# Reading a nanobody interface, replacement by replacement

An arginine on a helix of the target, UPF0102 protein GCM10011571_17680 from Bacillales, offers a binder both a charged tip and a long nonpolar stem. Around it lie acidic and hydrophobic helix residues, and beside the helix run an acidic loop and a strand.

Target sequence: MMQVKRQQGRERRPLDRRKETGRIGEEIARRFLENKGWHILDTNWASRLGELDIIAQCEAGLVIVEVRTTRGSRFGYGFQSVGMQKQQQVRKLALQYVQSRRLFHLPLRLDVISVLLSSEDTPIRVDHIEGAF

Starting nanobody: EVQLVESGGGVVQPGGSLRLSCAASGFTISGIPMYWYRQAAGIERELIARISPVVPPLYVDSVKGRFTISRDNSENTMYLQMNSLRAEDTGLYYCAKYDLNVYSTDVKLIWGQGTLVTVSS

Modelled complex:
């Protein structure tokens, strides 16, 4: 086998669609928070420990918002929760963010936004769980 | 007040082209997904295309390669370029956006009045 096949065009793969679903959900969540009058400080903020989805400021202080995006059913409420390992990671990342931006005096809260998309990635439902962890 | 006004529909022969416009007012289209739906007689509205600020456009299989969704942010207007039109493309074409009511978990779509496309020999 002697010839390297060059990629001639982009084909959509199942993994690419999952990444696209997540991006759509995060964009909807961002817009939802802006409609609440919140100020978006950063999105997809990363460090060596991982990534925070949305960092925002509102009257309550600094809020880190983790976004969960599901395609399909209105059923399955329990699947909108954030697992214990992810909760610990988010808490550590939140402290790193606060330190890097020198925001120690603001109250800190960790929220979840759950976004349900149709099979065509049209939003069906948005749930905002304040102080989720 | 949020409004969507579709235009550009008309009568065209099979194989022809039309460009639909969706003029938006009361909000800015640049940062949100926008949608084209169509409705044939006796059938519920179906999604045909979506444009997004964060992912590539989506097309349903029946229009892929023939239709192109786009927008002009300076004119706050979305477009649907429809080429190689077929009889089954006949119907009312609507643009839409989602409405995020922070006091409700259910998301509703906001629609225009529609513009009629008739493909006839």
């Amino acid at each position: 086998m002697m010839q390297v096949k060059r990629q001639q065009g982009r084909e959509r793969r199942p993994l690419d669609r999952r990444k696209e679903t997540g991006r759509i959900g995060e964009e909807i969540a961002r817009r939802f928070l802006e409609n609440k009058g919140w100020h978006i400080l950063d999105t997809n903020w990363a460090s060596r420990l991982g990534e925070l989805d949305i960092i925002a400021q509102c009257e309550a202080g600094l809020v880190i918002v983790e976004v969960r995006t599901t395609r399909g059913s209105r059923f399955g409420y329990g699947f909108q929760s954030v697992g214990m390992q992810k909760q610990q990671q988010v808490r550590k990342l939140a402290l790193q963010y606060v330190q890097s931006r020198r925001l120690f005096h603001l109250p800190l809260r960790l929220d979840v936004i759950s976004v349900l998309l149709s099979s065509e990635d049209t939003p069906i439902r948005v749930d905002h769980i304040e102080g989720a962890f | 007040e949020v409004q969507l006004v579709e235009s550009g529909g008309g009568v065209v022969q099979p194989g022809g082209s039309l460009r639909l416009s969706c003029a938006a007012s009361g909000f800015t289209i640049s940062g949100i997904p926008m949608y084209w739906y169509r409705q044939a007689a006796g059938i519920e509205r179906e999604l045909i295309a979506r444009i997004s600020p964060v992912v590539p456009p989506l097309y349903v299989d029946s229009v892929k390669g023939r239709f192109t969704i786009s927008r002009d942010n300076s004119e706050n207007t979305m477009y649907l370029q429809m080429n190689s039109l077929r009889a089954e493309d006949t119907g009312l074409y609507y643009c839409a956006k989602y409405d995020l009511n922070v006091y409700s978990t259910d998301v509703k779509l906001i629609w225009g009045q529609g513009t009629l496309v008739t493909v006839s020999s």

Numbering is sequential along each chain and follows no antibody convention. All structures here are modelled, and all binding effects are predicted from them rather than measured.

That arginine is Arg31, which the starting binder touches with CDR1 and CDR3. CDR2 meets the same helix and the acidic loop, while CDR3 also pairs with the strand. Each round edits the incumbent, the best design so far, and is judged against it.

## 1. R50F/T105N

What happens when CDR2 trades arginine for phenylalanine and CDR3 trades threonine for asparagine?

Result: The variant ranks far worse. In the incumbent, binder Arg50 forms a salt bridge with target Asp121, and binder Thr105 pairs its backbone with target Val126. The variant cannot be placed reliably, so its contacts are unknown. Losing the charge may matter, but the replacements cannot be separated.

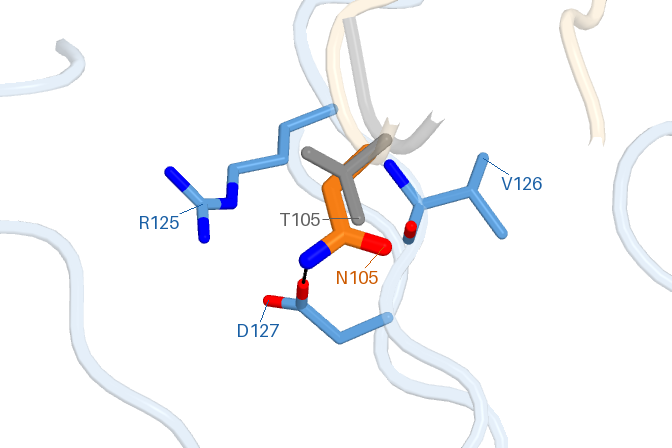
T105N beside target Arg125, Val126 and Asp127, with the old side chain gray, the new one orange and target residues blue. Each close-up shows one of several predicted models, with close polar atoms joined by dashes; only those that persist from model to model count as bonds in the text.

## 2. P53S

How does serine compare with proline in CDR2?

Result: Serine ranks better, and P53S is carried forward. Binder Pro53 only rested against target Glu27, whereas Ser53 hydrogen-bonds to it through both backbone and side chain. Proline has neither a backbone NH nor a hydroxyl, so supplying these donors probably explains the gain. CDR1 also adds backbone bonds to target Arg30 and Arg31.

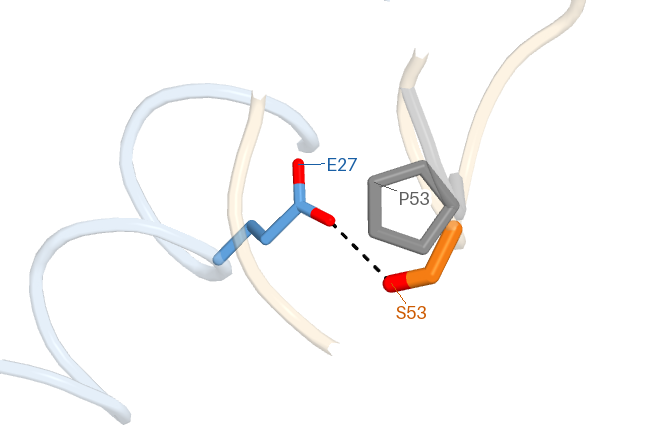
P53S beside target Glu27.

## 3. S52R/L100M

What follows from arginine in CDR2 together with methionine in CDR3?

Result: Predicted affinity is far lower. Binder Ser52 had hydrogen-bonded to target Glu27, while binder Leu100 lay against target Ile28, Arg31 and Phe32. No trustworthy arrangement emerges for the variant. Arginine may be too bulky for serine's place, though methionine could contribute.

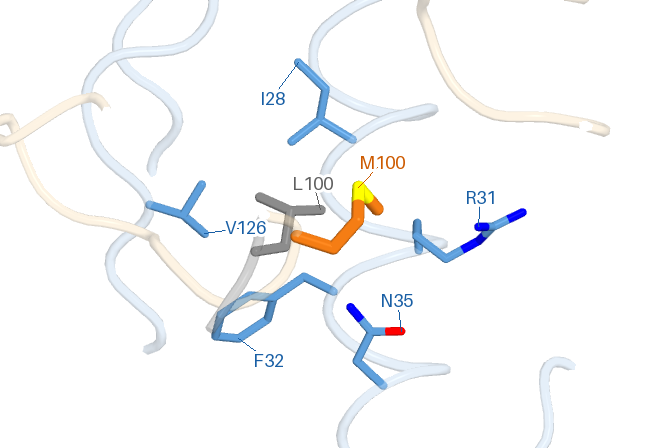
L100M, overlaid on the earlier pose, with target Ile28, Arg31, Phe32, Asn35 and Val126.

## 4. S104A

Does removing a hydroxyl from CDR3 matter?

Result: The ranking is essentially unchanged, and the incumbent stays. Neither serine nor alanine at binder position 104 keeps a lasting contact with the target, which fits the outcome. Binder Tyr98 shifts its packing from target Ile28 to Thr122 without apparent consequence.

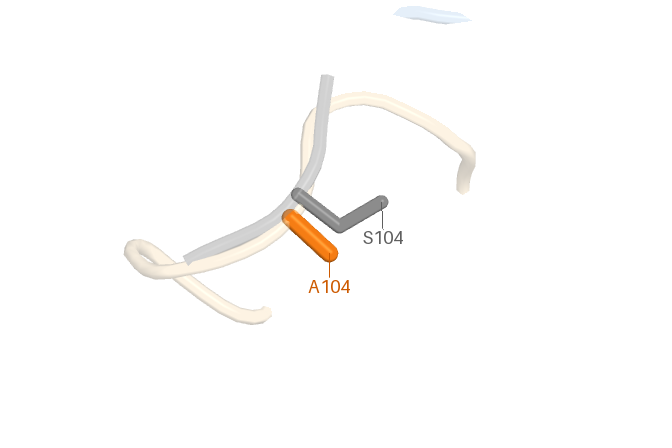
S104A, with no target residue near enough to draw.

## 5. N101W

What does tryptophan do in place of a CDR3 asparagine?

Result: It scores below the incumbent. Both side chains only graze target Phe32, so the large ring adds little. Meanwhile binder Leu100 loses its packing on target Arg31, and binder Val102 loses target Phe32. The bulk seems to disturb its neighbours.

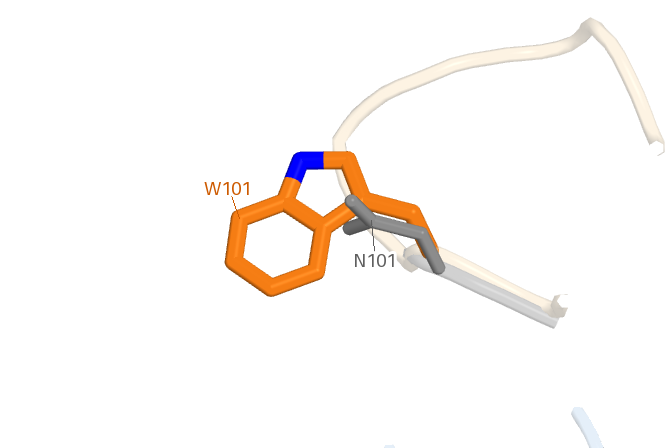
N101W, with no target residue within drawing range.

## 6. L100Y

How does tyrosine fare in place of the CDR3 leucine facing the helix?

Result: This replacement is expected to hurt. Binder Tyr100 keeps target Ile28 and Phe32 and reaches Pro123 and Val126, but gives up packing on Arg31 and the backbone bond to Asn35. Binder Val107 also loses its backbone pairing with target Ile124. The ring apparently gains its new contacts by displacing the loop.

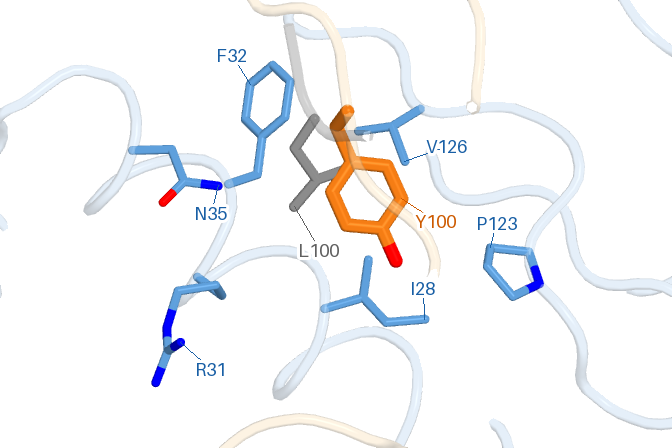
L100Y among target Ile28, Arg31, Phe32, Asn35, Pro123 and Val126.

## 7. L58K/Y98V

What if CDR2 gains a lysine while a CDR3 tyrosine shrinks to valine?

Result: The pair scores above the incumbent, and both replacements are kept. Binder Leu58 hardly reached target Asp121, but Lys58 forms a salt bridge with it. Binder Val98 retains target Pro123 while letting go of Ile28. A positive charge plausibly suits the acidic loop, although either replacement could be responsible.

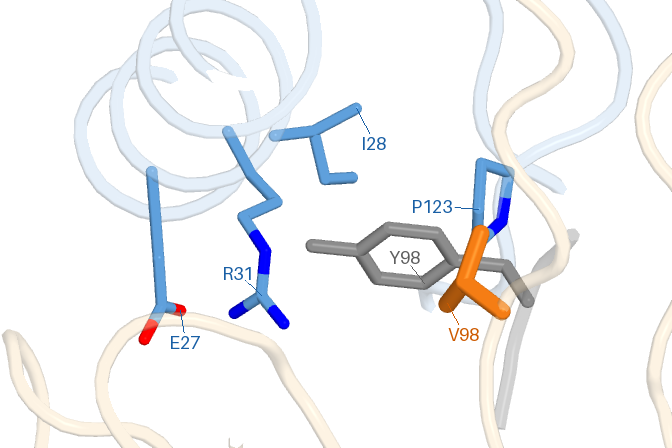
Y98V with target Glu27, Ile28, Arg31 and Pro123.

## 8. S52G

What is the effect of reducing a CDR2 serine to glycine?

Result: The design ranks far worse. Binder Ser52 hydrogen-bonded to target Glu27, which Gly52 merely brushes. Other contacts go too, including the salt bridge from binder Arg50 to target Asp121 and the packing of binder Pro33 on target Ile28. This small serine probably both grips the helix and helps position its surroundings.

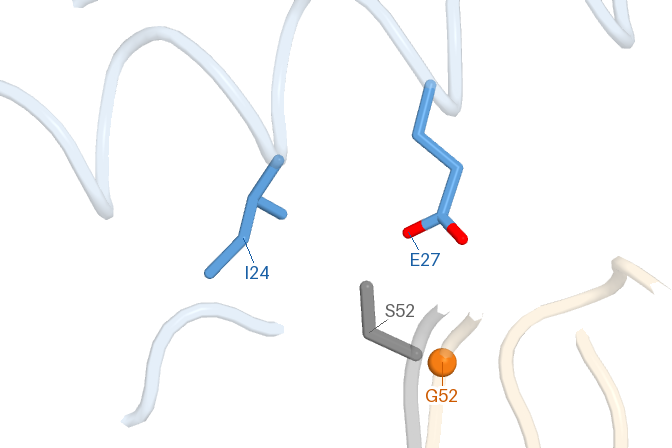
S52G near target Ile24 and Glu27.

## 9. G31Q/Y35E

How does CDR1 respond to glutamine for glycine and glutamate for tyrosine?

Result: The variant scores far below the incumbent. Binder Gly31 had only marginal contacts, but binder Tyr35 bonded to the backbone of target Asp121 and leaned on Thr122. The new complex is too uncertain to read. Glutamate may be repelled by the acidic loop, though glutamine's share is unknown.

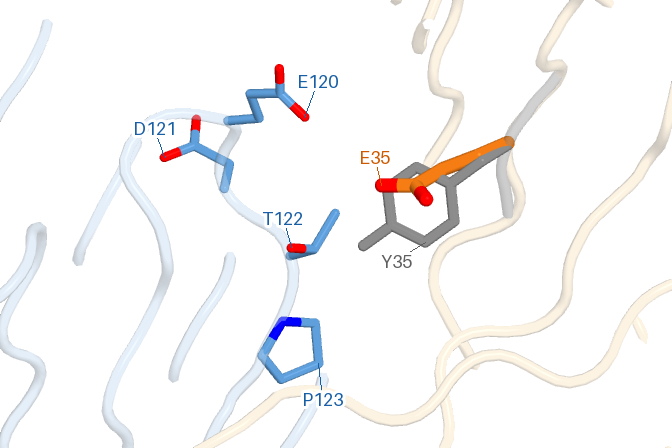
Y35E, overlaid on the earlier pose, with target Glu120, Asp121, Thr122 and Pro123.

## 10. S53H/T105Y

What comes of placing histidine in CDR2 and tyrosine in CDR3?

Result: Together they are expected to hurt greatly. Binder His53 keeps the backbone bond to target Glu27 but lacks serine's side-chain bond. Binder Tyr105 preserves the contacts with target Val126 and Asp127 and adds packing on Arg125. The missing hydroxyl bond is the visible loss, but it is not tested alone.

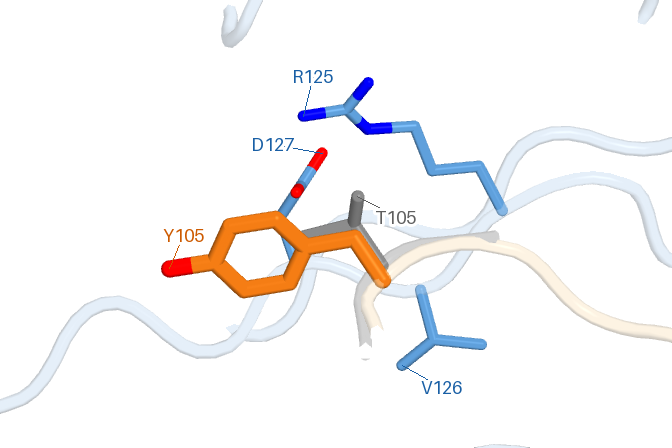
T105Y against target Arg125, Val126 and Asp127.

## 11. R50W

How does tryptophan compare with arginine in CDR2?

Result: Predicted affinity is lower. Binder Arg50 packed against target Ile24 and paired with Asp121, whereas Trp50 lies on target Glu120 and Asp121 without balancing their charge. Binder Lys58 switches from target Asp121 to Glu20, and binder Ser52 loses its bond to target Glu27. Packing seems a poor substitute for charge pairing here.

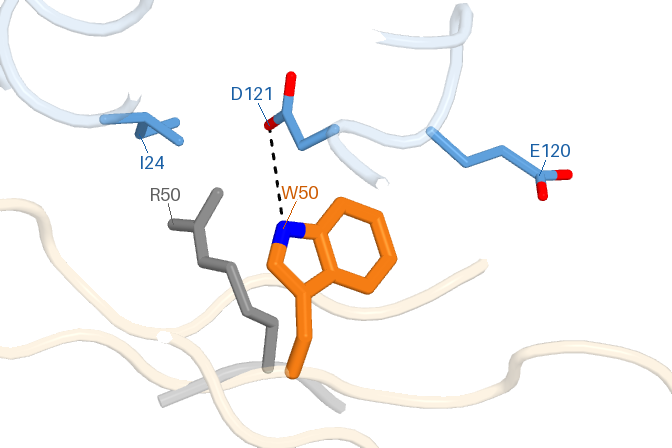
R50W with target Ile24, Glu120 and Asp121.

## 12. Y35R

What happens when the CDR1 tyrosine becomes arginine?

Result: Arginine ranks far worse. Binder Tyr35 engaged target Asp121 and Thr122, and its replacement leaves no dependable binding geometry. Although the nearby target loop is acidic, positive charge evidently is not enough. The position probably needs tyrosine's rigid ring and well-placed hydroxyl.

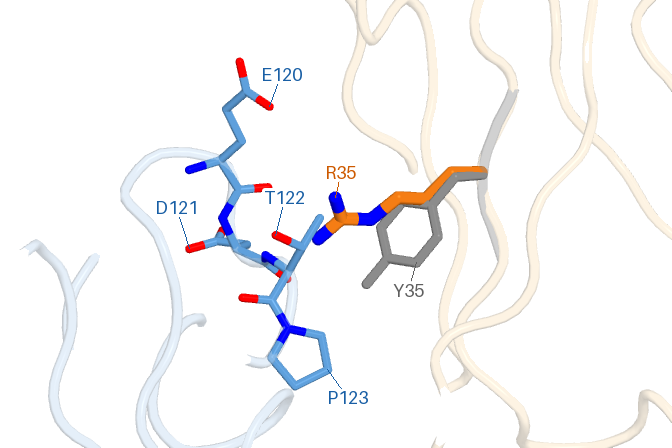
Y35R, overlaid on the earlier pose, with target Glu120, Asp121, Thr122 and Pro123.

## 13. R50K/K58P

What if CDR2's arginine becomes lysine and its lysine becomes proline?

Result: This combination scores far below the incumbent. Binder Arg50 and Lys58 both formed salt bridges with target Asp121, and the variant has no convincing placement. Lysine may not reproduce arginine's reach, while proline removes a charge and constrains the backbone. Either could account for the drop.

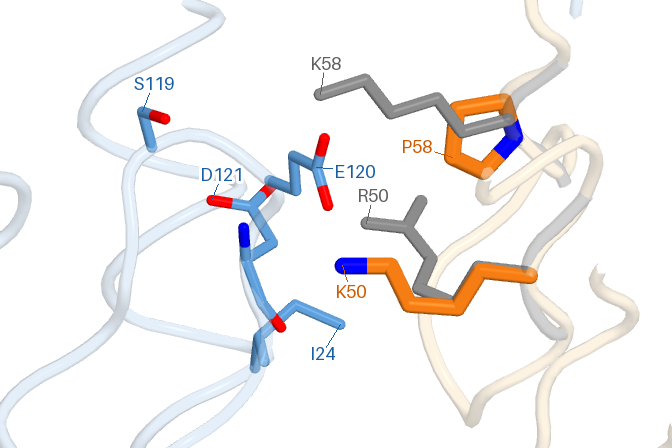
R50K/K58P, overlaid on the earlier pose, with target Ile24, Ser119, Glu120 and Asp121.

## 14. V55H/V102W/T105R

How do larger side chains fare, with histidine in CDR2 and tryptophan and arginine in CDR3?

Result: Predicted affinity is much lower. Binder Val55 had fitted against target Glu20, Arg23 and Ile24, binder Val102 against target Phe32, Asn35 and Lys36, and binder Thr105 along the strand. Crowding is plausible, but without a reliable structure or separate tests, no single replacement can be blamed.

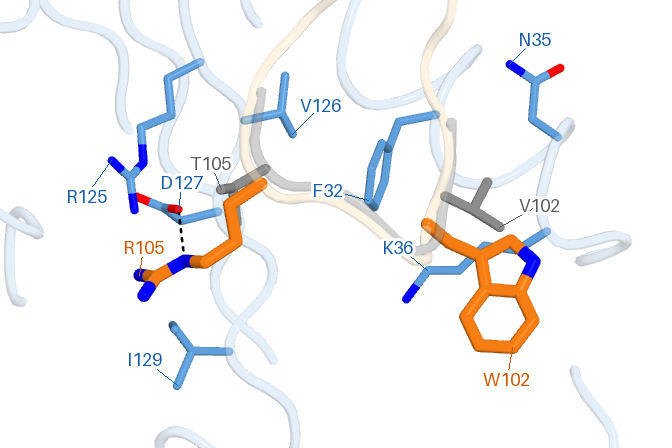
V102W/T105R with target Phe32, Asn35, Lys36, Arg125, Val126, Asp127 and Ile129.

## 15. I32D/D106E

What follows when CDR1 gains an aspartate and a CDR3 aspartate lengthens to glutamate?

Result: The pair is expected to help, and the variant becomes the incumbent. Binder Ile32 packed against target Arg31, and Asp32 forms a salt bridge with it instead, although binder Ser30 loses its backbone bond there. Binder residue 106 only skims the strand before and after. The new charge pair is a plausible cause, but it is not isolated.

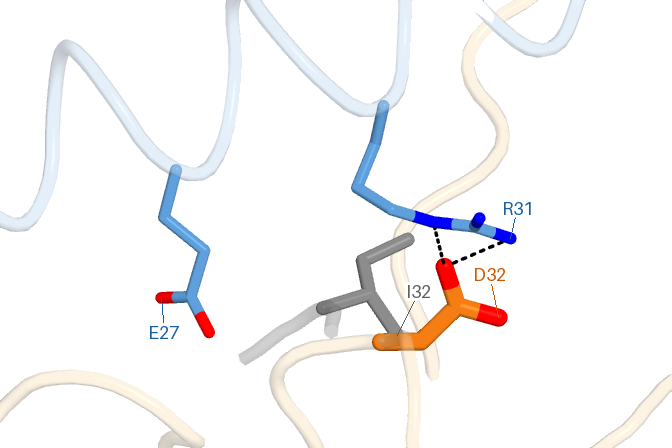
I32D near target Glu27 and Arg31.

## 16. V55K/T105W

What do lysine in CDR2 and tryptophan in CDR3 do together?

Result: They rank far worse. Binder Val55 sat against target Glu20 and Ile24, and binder Thr105 against target Arg125 and Asp127. Where the variant would sit is unclear. As in round 14, compact branched residues give way to larger ones, so a poor fit at either position is possible.

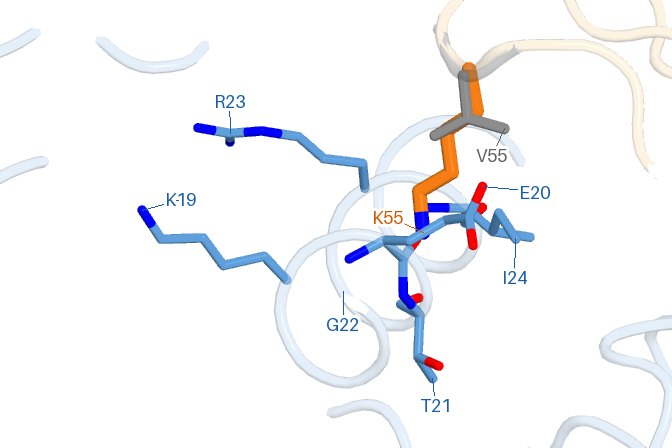
V55K, overlaid on the earlier pose, with target Lys19, Glu20, Thr21, Gly22, Arg23 and Ile24.

## 17. L100D/V102Y

How does CDR3 fare with aspartate for leucine and tyrosine for valine?

Result: The design scores far below the incumbent. Binder Asp100 gains a salt bridge to target Arg31 and a side-chain bond to Asn35, but loses leucine's packing on Ile28. Binder Tyr102 keeps target Lys36 while losing Phe32 and Asn35. The added polar bonds apparently cannot repay the lost hydrophobic packing.

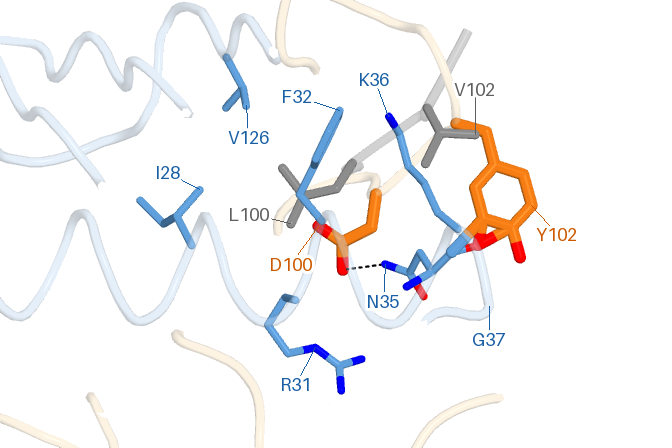
L100D/V102Y with target Ile28, Arg31, Phe32, Asn35, Lys36, Gly37 and Val126.

## 18. D32L/V98A/K108T

What happens with leucine in CDR1, plus alanine and threonine in CDR3?

Result: Predicted affinity is higher, and all three replacements are kept. Binder Leu32 exchanges the salt bridge with target Arg31 for packing, and the backbones of binder Thr28 and Ser30 now bond to that arginine. Binder Ala98 still touches target Pro123, and binder Tyr35 regains its bond to the backbone of target Asp121. Neither residue at binder position 108 makes steady contact. A better-seated CDR1 may explain the gain, but credit belongs to the set.

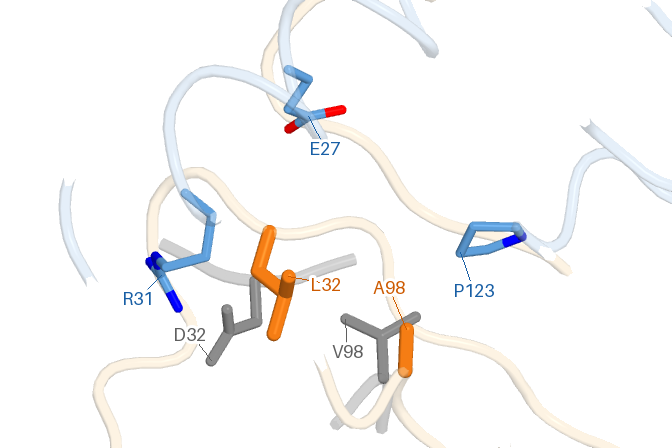
D32L/V98A with target Glu27, Arg31 and Pro123.

## The best design

The round 18 variant is the best overall and ranks far better than the start. It carries I32L/P53S/L58K/Y98A/D106E/K108T, and its interface is modelled with confidence.

Final nanobody: EVQLVESGGGVVQPGGSLRLSCAASGFTISGLPMYWYRQAAGIERELIARISSVVPPKYVDSVKGRFTISRDNSENTMYLQMNSLRAEDTGLYYCAKADLNVYSTEVTLIWGQGTLVTVSS

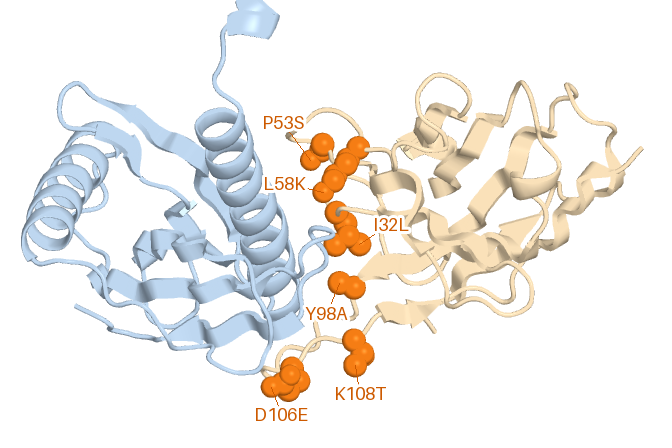
The whole final complex, with the target pale blue, the binder pale orange and side chains that differ from the start as orange spheres.

## What this target wants from a binder

At target Glu27, the predictions favor small hydrogen-bond donors, namely serines at binder positions 52 and 53. Each is supported by a single replacement.

At the acidic loop around target Asp121, they favor binder Arg50 for charge pairing and Tyr35 for its ring and hydroxyl. Binder Lys58 suits this loop too, though it arrived with another replacement.

On the helix patch around target Ile28 and Phe32, moderately sized aliphatic residues do best, with binder Leu100 better supported than Val102. Target Arg31 accepts either packing or a salt bridge from binder position 32, and the best design combines leucine with backbone bonds from CDR1. Binder position 98 can be small.

Along the strand, binder Thr105 and Val107 pair their backbones with target Val126 and Ile124. In the final model, binder Glu106 also forms salt bridges with target Arg74 and Arg125.

The predictions argue against removing Ser52's hydroxyl, charging position 35, or putting large rings at positions 50, 100 and 101 of the binder. Larger residues at binder positions 55, 102 and 105 also fare badly, though only combinations test them. A new contact is best weighed against the contacts it displaces.